Client: The target is a bacterial DUF551 domain-containing protein, and the binder is a nanobody.

Target sequence: MTGERDTTMQTEWQPISTAPKDGTEFNAYRPDQGVFTCRHAHAEEFVAKDMNGDPVEEYPDFECWWHDRWGWLEGDETPTHWTPLPPAPEREGAG

Starting nanobody: EVQLVESGGGLVQPGGSLRLSCAASGRSIRILNTGWYRQAPGKGRELVAGILAFSTITGYADSVKGRFTISRDNAKNTLYLQMNSLRPEDTAVYYCAFKIGPSWIDNEDDVDYWGQGTLVTVSS

The predicted pose of the binder on its target:
Amino acid sequence: MTGERDTTMQTEWQPISTAPKDGTEFNAYRPDQGVFTCRHAHAEEFVAKDMNGDPVEEYPDFECWWHDRWGWLEGDETPTHWTPLPPAPEREGAG
Amino acid sequence: EVQLVESGGGLVQPGGSLRLSCAASGRSIRILNTGWYRQAPGKGRELVAGILAFSTITGYADSVKGRFTISRDNAKNTLYLQMNSLRPEDTAVYYCAFKIGPSWIDNEDDVDYWGQGTLVTVSS
């Protein structure tokens, strides 16, 4: 069991090296881009047929940070920090 | 801010060869789905060949299979189309096209970046 110091709903920015790699969305930050939603993804999540609609024989063996509008983020596009998304408002209505 | 510059078009006899280049700047070509479209006179644009992001997986339109080879040089950030055994029906303006996203660049309405085009004329 990991210690409680590693599990928090913190608003503090953390280095990207500690970000979830299980597909959980989070707020990402890079100084030249600002804040954006990001997650870790595997290329096979987006398995494609070939251009003619036939199944491909191999899948890309690649995983990286993913943004729904900007795509894969690597190299100088890599986020530097992350923080969890805020909880959904509907939890407040549970009564 | 992605810029695409095609080159290598020209006039060639049937049976000849040309190599098209598309030099990209602004984003790494490795992380984009890339391909070549062409537009013949009086026709819409059609996808000729493509490469999936982060892979060596390539695809070709049936009309060019065995004659055209698409390739990518990540170090030069350049996409290529080697066209062999050219036929008059290959005459078209050729465009490089790049797409952000998870899959093939097979819908021209989803293309994010277009080059300005390079003319290939195959005349008998």

What does the site look like?

Consultant: Numbering each chain sequentially, the target presents Trp66, Trp70 and Trp72 on strands. Its loops add Met51, Val56, Tyr59 and Phe62, along with acidic Glu74 and Glu77. All structures and binding changes here come from a model's assessment of each predicted interface, not from measurement.

Client: What does Ile100Pro in CDR3 do?

Consultant: Computed binding goes up, making this the working design. Proline rests on target Trp70 as isoleucine does, so it may help by stiffening the loop. Elsewhere, binder Arg27 settles against Trp70 and the Ser28 backbone hydrogen-bonds to target Glu77, though binder Trp104 loses a bond to target Lys49.

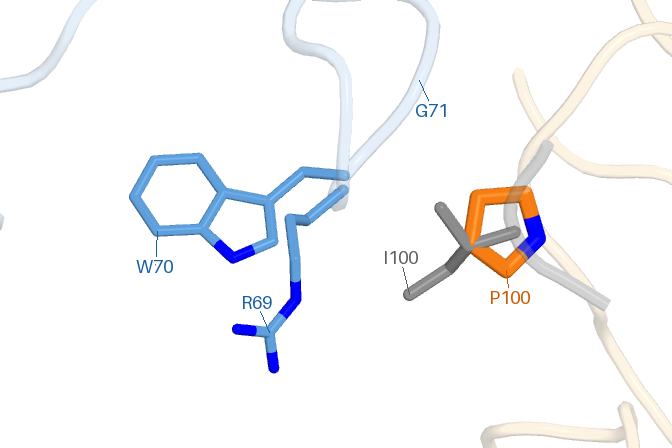
Ile100Pro beside target Arg69, Trp70 and Gly71, with the old side chain gray, the new one orange and target residues blue. Each close-up shows one of several predicted models, with close polar atoms joined by dashes; only those that persist from model to model count as bonds in the text.

Client: And Ser103Thr, in the same loop?

Consultant: It is predicted to weaken binding. Serine grazes target Val47 and Lys49, while the branched threonine grazes only Val47. Binder Ser28 also loses its bond to target Glu77, which may contribute.

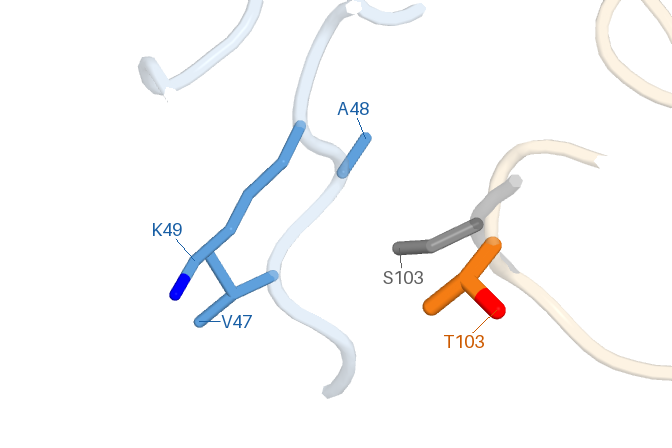
Ser103Thr near target Val47, Ala48 and Lys49.

Client: What about Phe54Met + Asp106Thr, in CDR2 and CDR3?

Consultant: The pair is predicted to strengthen binding and joins the working design. Flexible methionine keeps phenylalanine's contacts with target Phe62, Cys64, Trp72 and Glu74. Threonine lies against target Met51, which aspartate only skims, and an uncharged residue plausibly suits that nonpolar neighbor. This design alone cannot divide the credit.

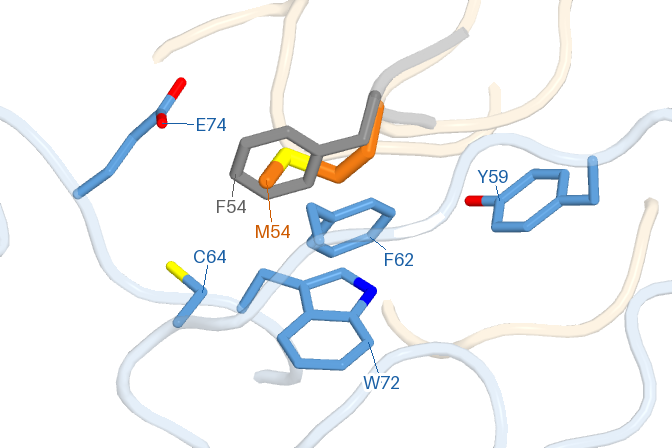
Phe54Met among target Tyr59, Phe62, Cys64, Trp72 and Glu74.

Client: How does Leu52Phe + Gly101Val fare, in those same loops?

Consultant: Computed binding falls sharply. Beforehand, leucine sits against target Val56 and Tyr59, and glycine brushes target Trp66 and Gly71. The added bulk may not fit, but the variant has no reliable modelled placement to confirm that.

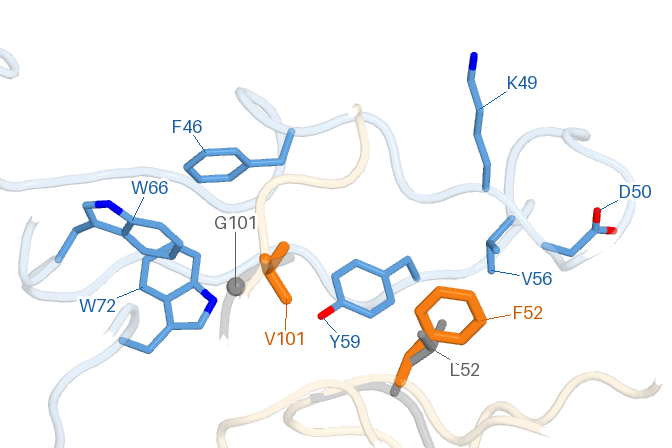
Leu52Phe + Gly101Val, with target residues including Val56, Tyr59 and Trp66.

Client: Ser55Gln in CDR2?

Consultant: Predicted binding weakens. Serine touches target Tyr59 and Pro60; the longer glutamine bonds to the Pro60 backbone and reaches Phe62. Although binder Trp104 regains its bond, Arg27, Ser28 and Ala53 lose bonds to target Trp72, Glu77 and Tyr59, apparently a poor trade.

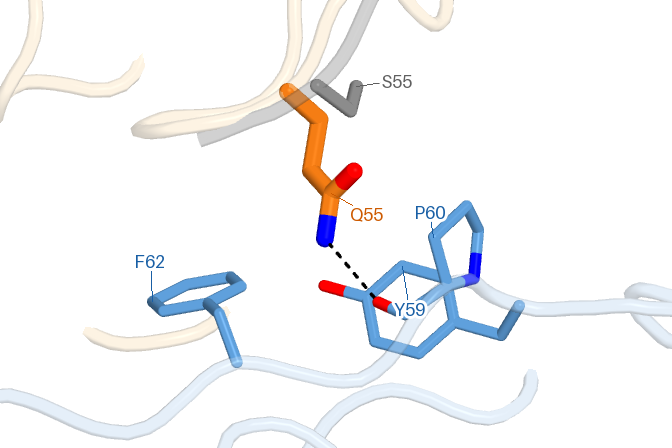
Ser55Gln beside target Tyr59, Pro60 and Phe62.

Client: What happens with Arg27His + Ile57Tyr, in CDR1 and CDR2?

Consultant: Computed binding goes down. Arginine bonds to the backbone of target Trp70 and Trp72 and forms a salt bridge with Glu77, whereas the shorter, mostly neutral histidine scarcely reaches Glu77. Tyrosine keeps isoleucine's contact with target Val56 but loses Glu58 and Tyr59. Either substitution could be responsible.

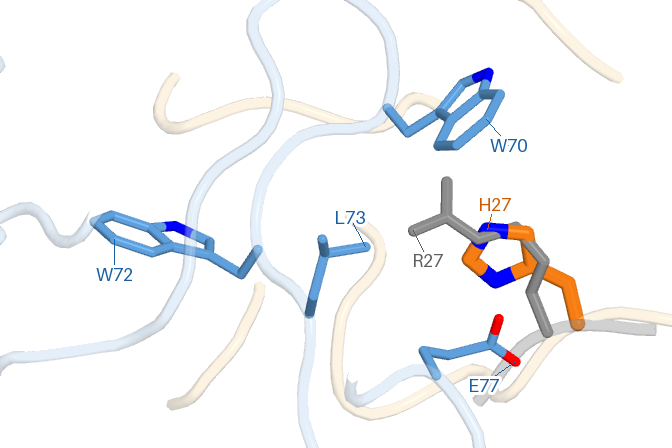
Arg27His near target Trp70, Trp72 and Glu77.

Client: And Ile31Ser + Met54Ala, also in CDR1 and CDR2?

Consultant: They are predicted to weaken binding greatly. Serine retains target Trp72 but loses Glu74 and Glu77, while alanine retains only target Phe62. Shrinking both side chains probably strips nonpolar cover from around Trp72.

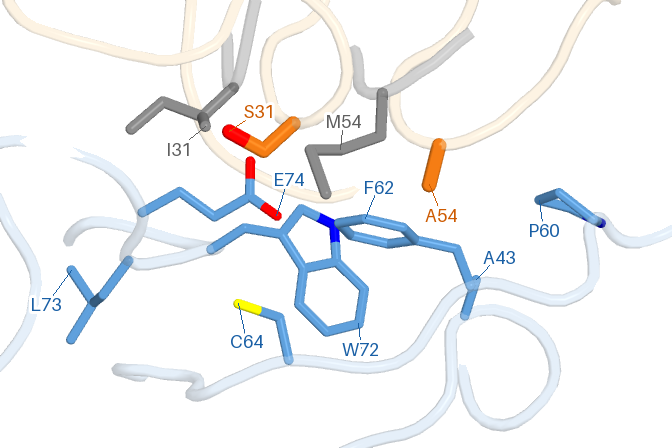
Ile31Ser + Met54Ala around target Phe62, Cys64, Trp72 and Glu74.

Client: What of Arg30Thr in CDR1 with Gly50Asp in CDR2?

Consultant: Arg30Thr + Gly50Asp sends computed binding far down. It removes arginine's salt bridge to target Glu74 and puts a charge where glycine lightly meets target Met51. Both could hurt, but the predicted complex is too uncertain to show new contacts.

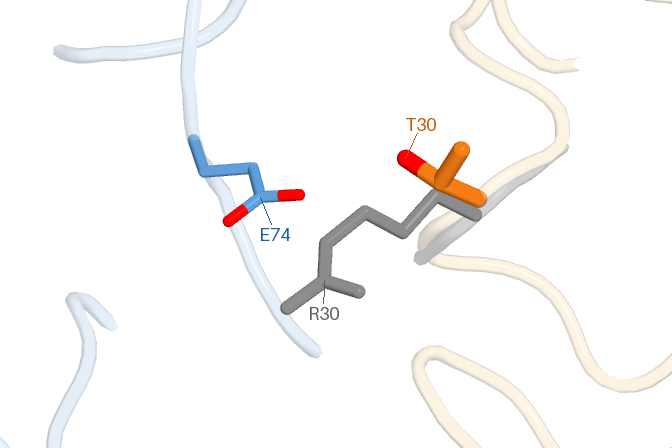
Arg30Thr near target Glu74, with the variant laid onto the earlier design's pose.

Client: Ile31Val on its own?

Consultant: Computed binding rises, and valine enters the working design. It still meets target Trp72 and Glu74, giving up Glu77. A slightly smaller nonpolar residue may fit more easily, though the contacts don't explain the gain.

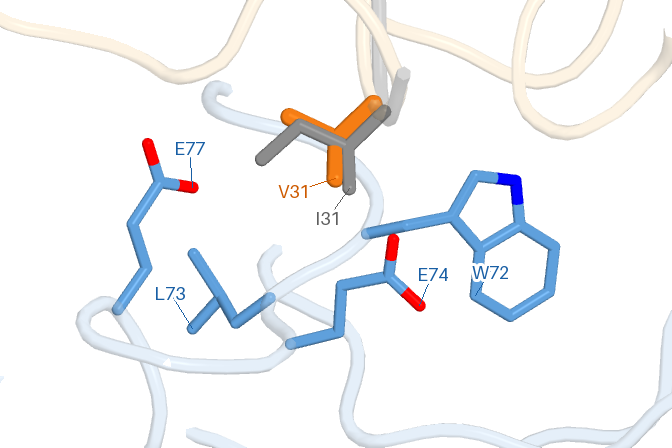
Ile31Val beside target Trp72, Glu74 and Glu77.

Client: How about Leu52Arg?

Consultant: Predicted binding is much weaker. Arginine bonds to the backbone of target Phe46 and keeps Tyr59, but loses Val56. Binder framework residue Leu47 also parts from target Met51. A long, charged side chain seems ill suited to this hydrophobic patch.

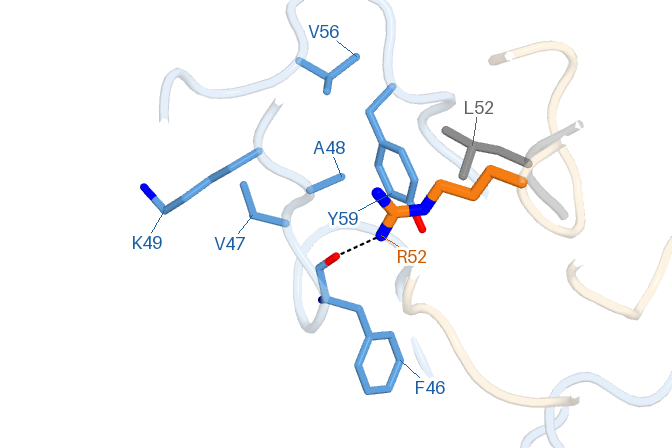
Leu52Arg among target residues including Phe46, Val56 and Tyr59.

Client: Leu32Phe + Ser103Gly, in CDR1 and CDR3?

Consultant: This lowers computed binding. Leucine skims target Trp70 and serine now rests against target Lys49, but neither replacement holds a steady contact. Binder Ser28 and Ala53 lose their backbone bonds too, suggesting that the loops shift.

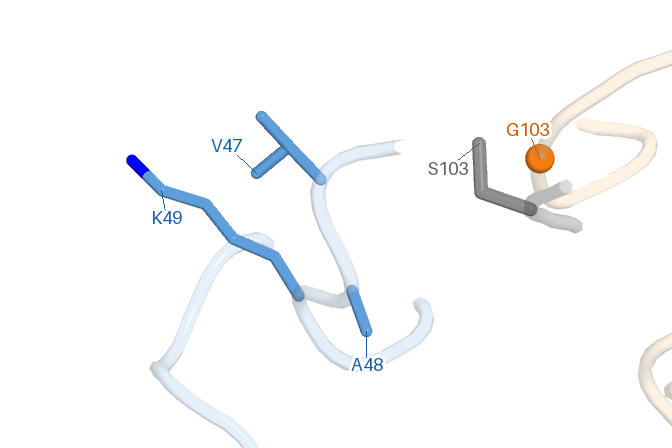
Ser103Gly near target Val47, Ala48 and Lys49.

Client: What does Val31Ile + Pro100Ile do?

Consultant: Restoring these starting residues is predicted to weaken binding. Binder position 31 trades target Trp72 for Glu77, while position 100 stays on target Trp70. Binder Arg27 and Ser28 lose bonds to Trp72 and Glu77, consistent with valine and proline helping to seat CDR1.

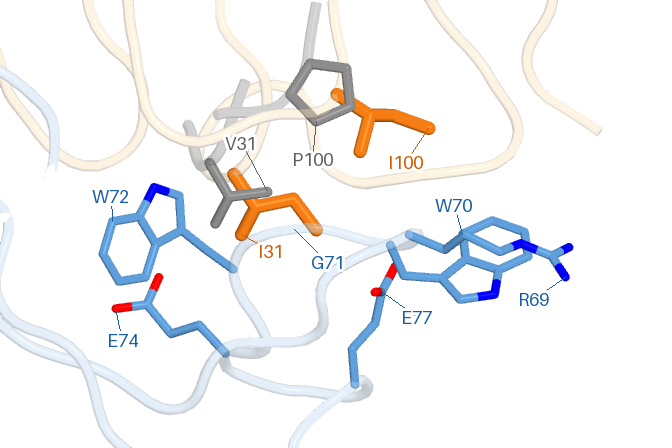
Val31Ile + Pro100Ile near target Trp70, Trp72, Glu74 and Glu77.

Client: And Ile57Ser + Pro100Lys?

Consultant: Computed binding drops steeply. Small, polar serine loses isoleucine's hold on target Val56 and Tyr59, and binder Ala53 and Ser55 also let go of Tyr59. Lysine still touches target Trp70 but lacks proline's rigidity, so both substitutions may contribute.

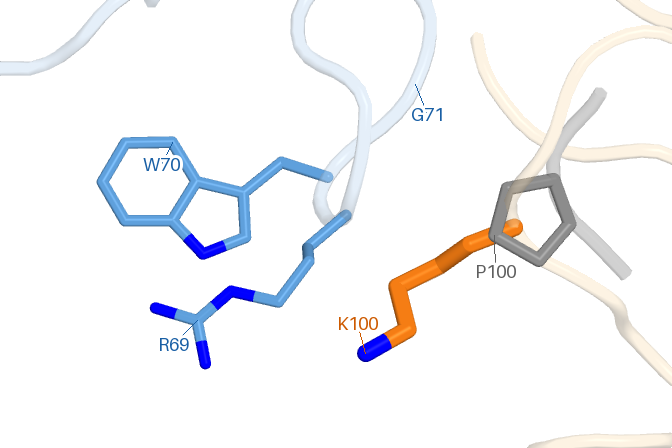
Pro100Lys beside target Arg69, Trp70 and Gly71.

Client: Met54Phe + Ser103Asp?

Consultant: A large loss of binding is predicted. Phenylalanine keeps target Phe62, Trp72 and Glu74 but misses Cys64. Aspartate only brushes target Val47, Ala48 and Lys49, giving up serine's closer contact with the lysine without forming a salt bridge.

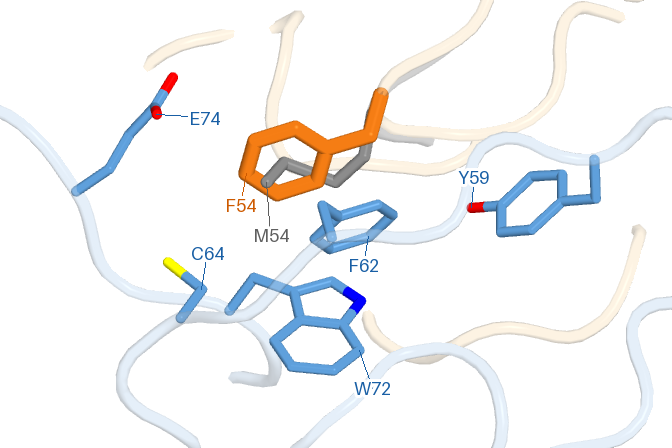
Met54Phe among target Phe62, Cys64, Trp72 and Glu74.

Client: What about Met54Phe + Ile57Val?

Consultant: Computed binding again goes far down. Here phenylalanine keeps all of methionine's partners, while the shorter valine holds target Val56 but loses Tyr59. That lost reach may matter.

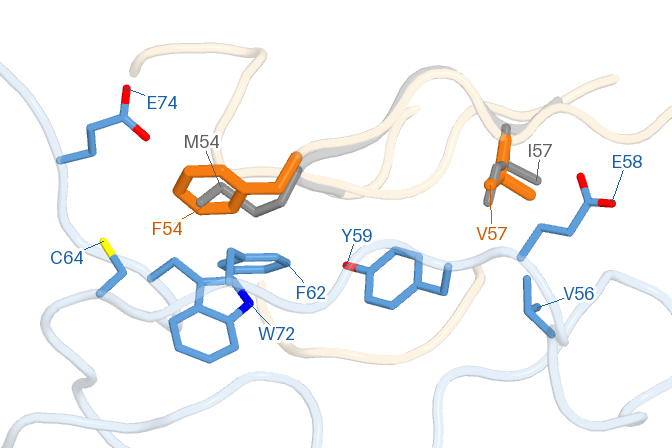
Met54Phe + Ile57Val with target residues including Val56, Tyr59, Phe62 and Trp72.

Client: And Met54Phe alone?

Consultant: Predicted binding weakens, so methionine stays. Both residues meet target Phe62, Cys64, Trp72 and Glu74, leaving the cause unclear, though a flexible chain may fit better than a rigid ring. The drop is smaller than with either pair, suggesting that Ser103Asp and Ile57Val each add a cost.

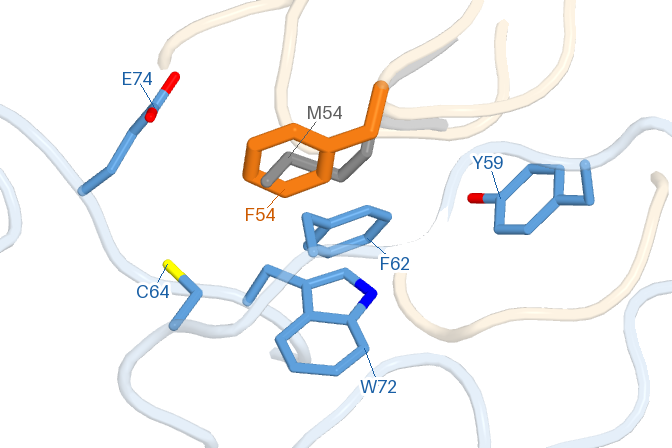
Met54Phe beside target Tyr59, Phe62, Cys64, Trp72 and Glu74.

Client: Which design comes out best overall?

Consultant: The one carrying Ile31Val + Phe54Met + Ile100Pro + Asp106Thr. Its computed binding is far above the starting nanobody's, with moderate confidence in the modelled interface.

Final sequence: EVQLVESGGGLVQPGGSLRLSCAASGRSIRVLNTGWYRQAPGKGRELVAGILAMSTITGYADSVKGRFTISRDNAKNTLYLQMNSLRPEDTAVYYCAFKPGPSWITNEDDVDYWGQGTLVTVSS

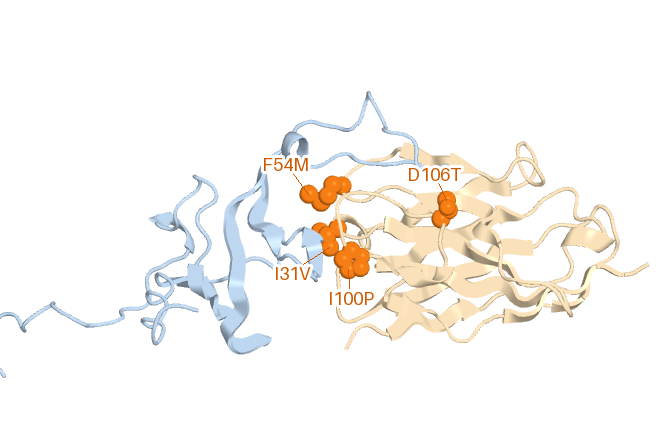
The final complex, with the target pale blue, the binder pale orange and side chains that differ from the start as orange spheres.

Client: So what does this target want from a binder?

Consultant: The predictions favor well-fitted nonpolar side chains against its aromatics: binder Val31 and flexible Met54 at target Trp72, Pro100 at target Trp70, and Leu52 and Ile57 across target Val56 and Tyr59. Binder Arg27 and Arg30 supply positive charge for target Glu77 and Glu74. Small Ser103 suits the spot by target Lys49, while binder Leu47, Trp104 and Thr106 gather around target Met51. Support for the arginines, Ile57 and Thr106 comes only from paired substitutions, and Leu47 and Trp104 are untested.

The predictions argue against arginine at binder position 52, phenylalanine at 54, glutamine at 55, replacing Ser103, and cutting 31 and 54 down to tiny residues together. A new hydrogen bond does not appear to repay the loss of established contacts around it.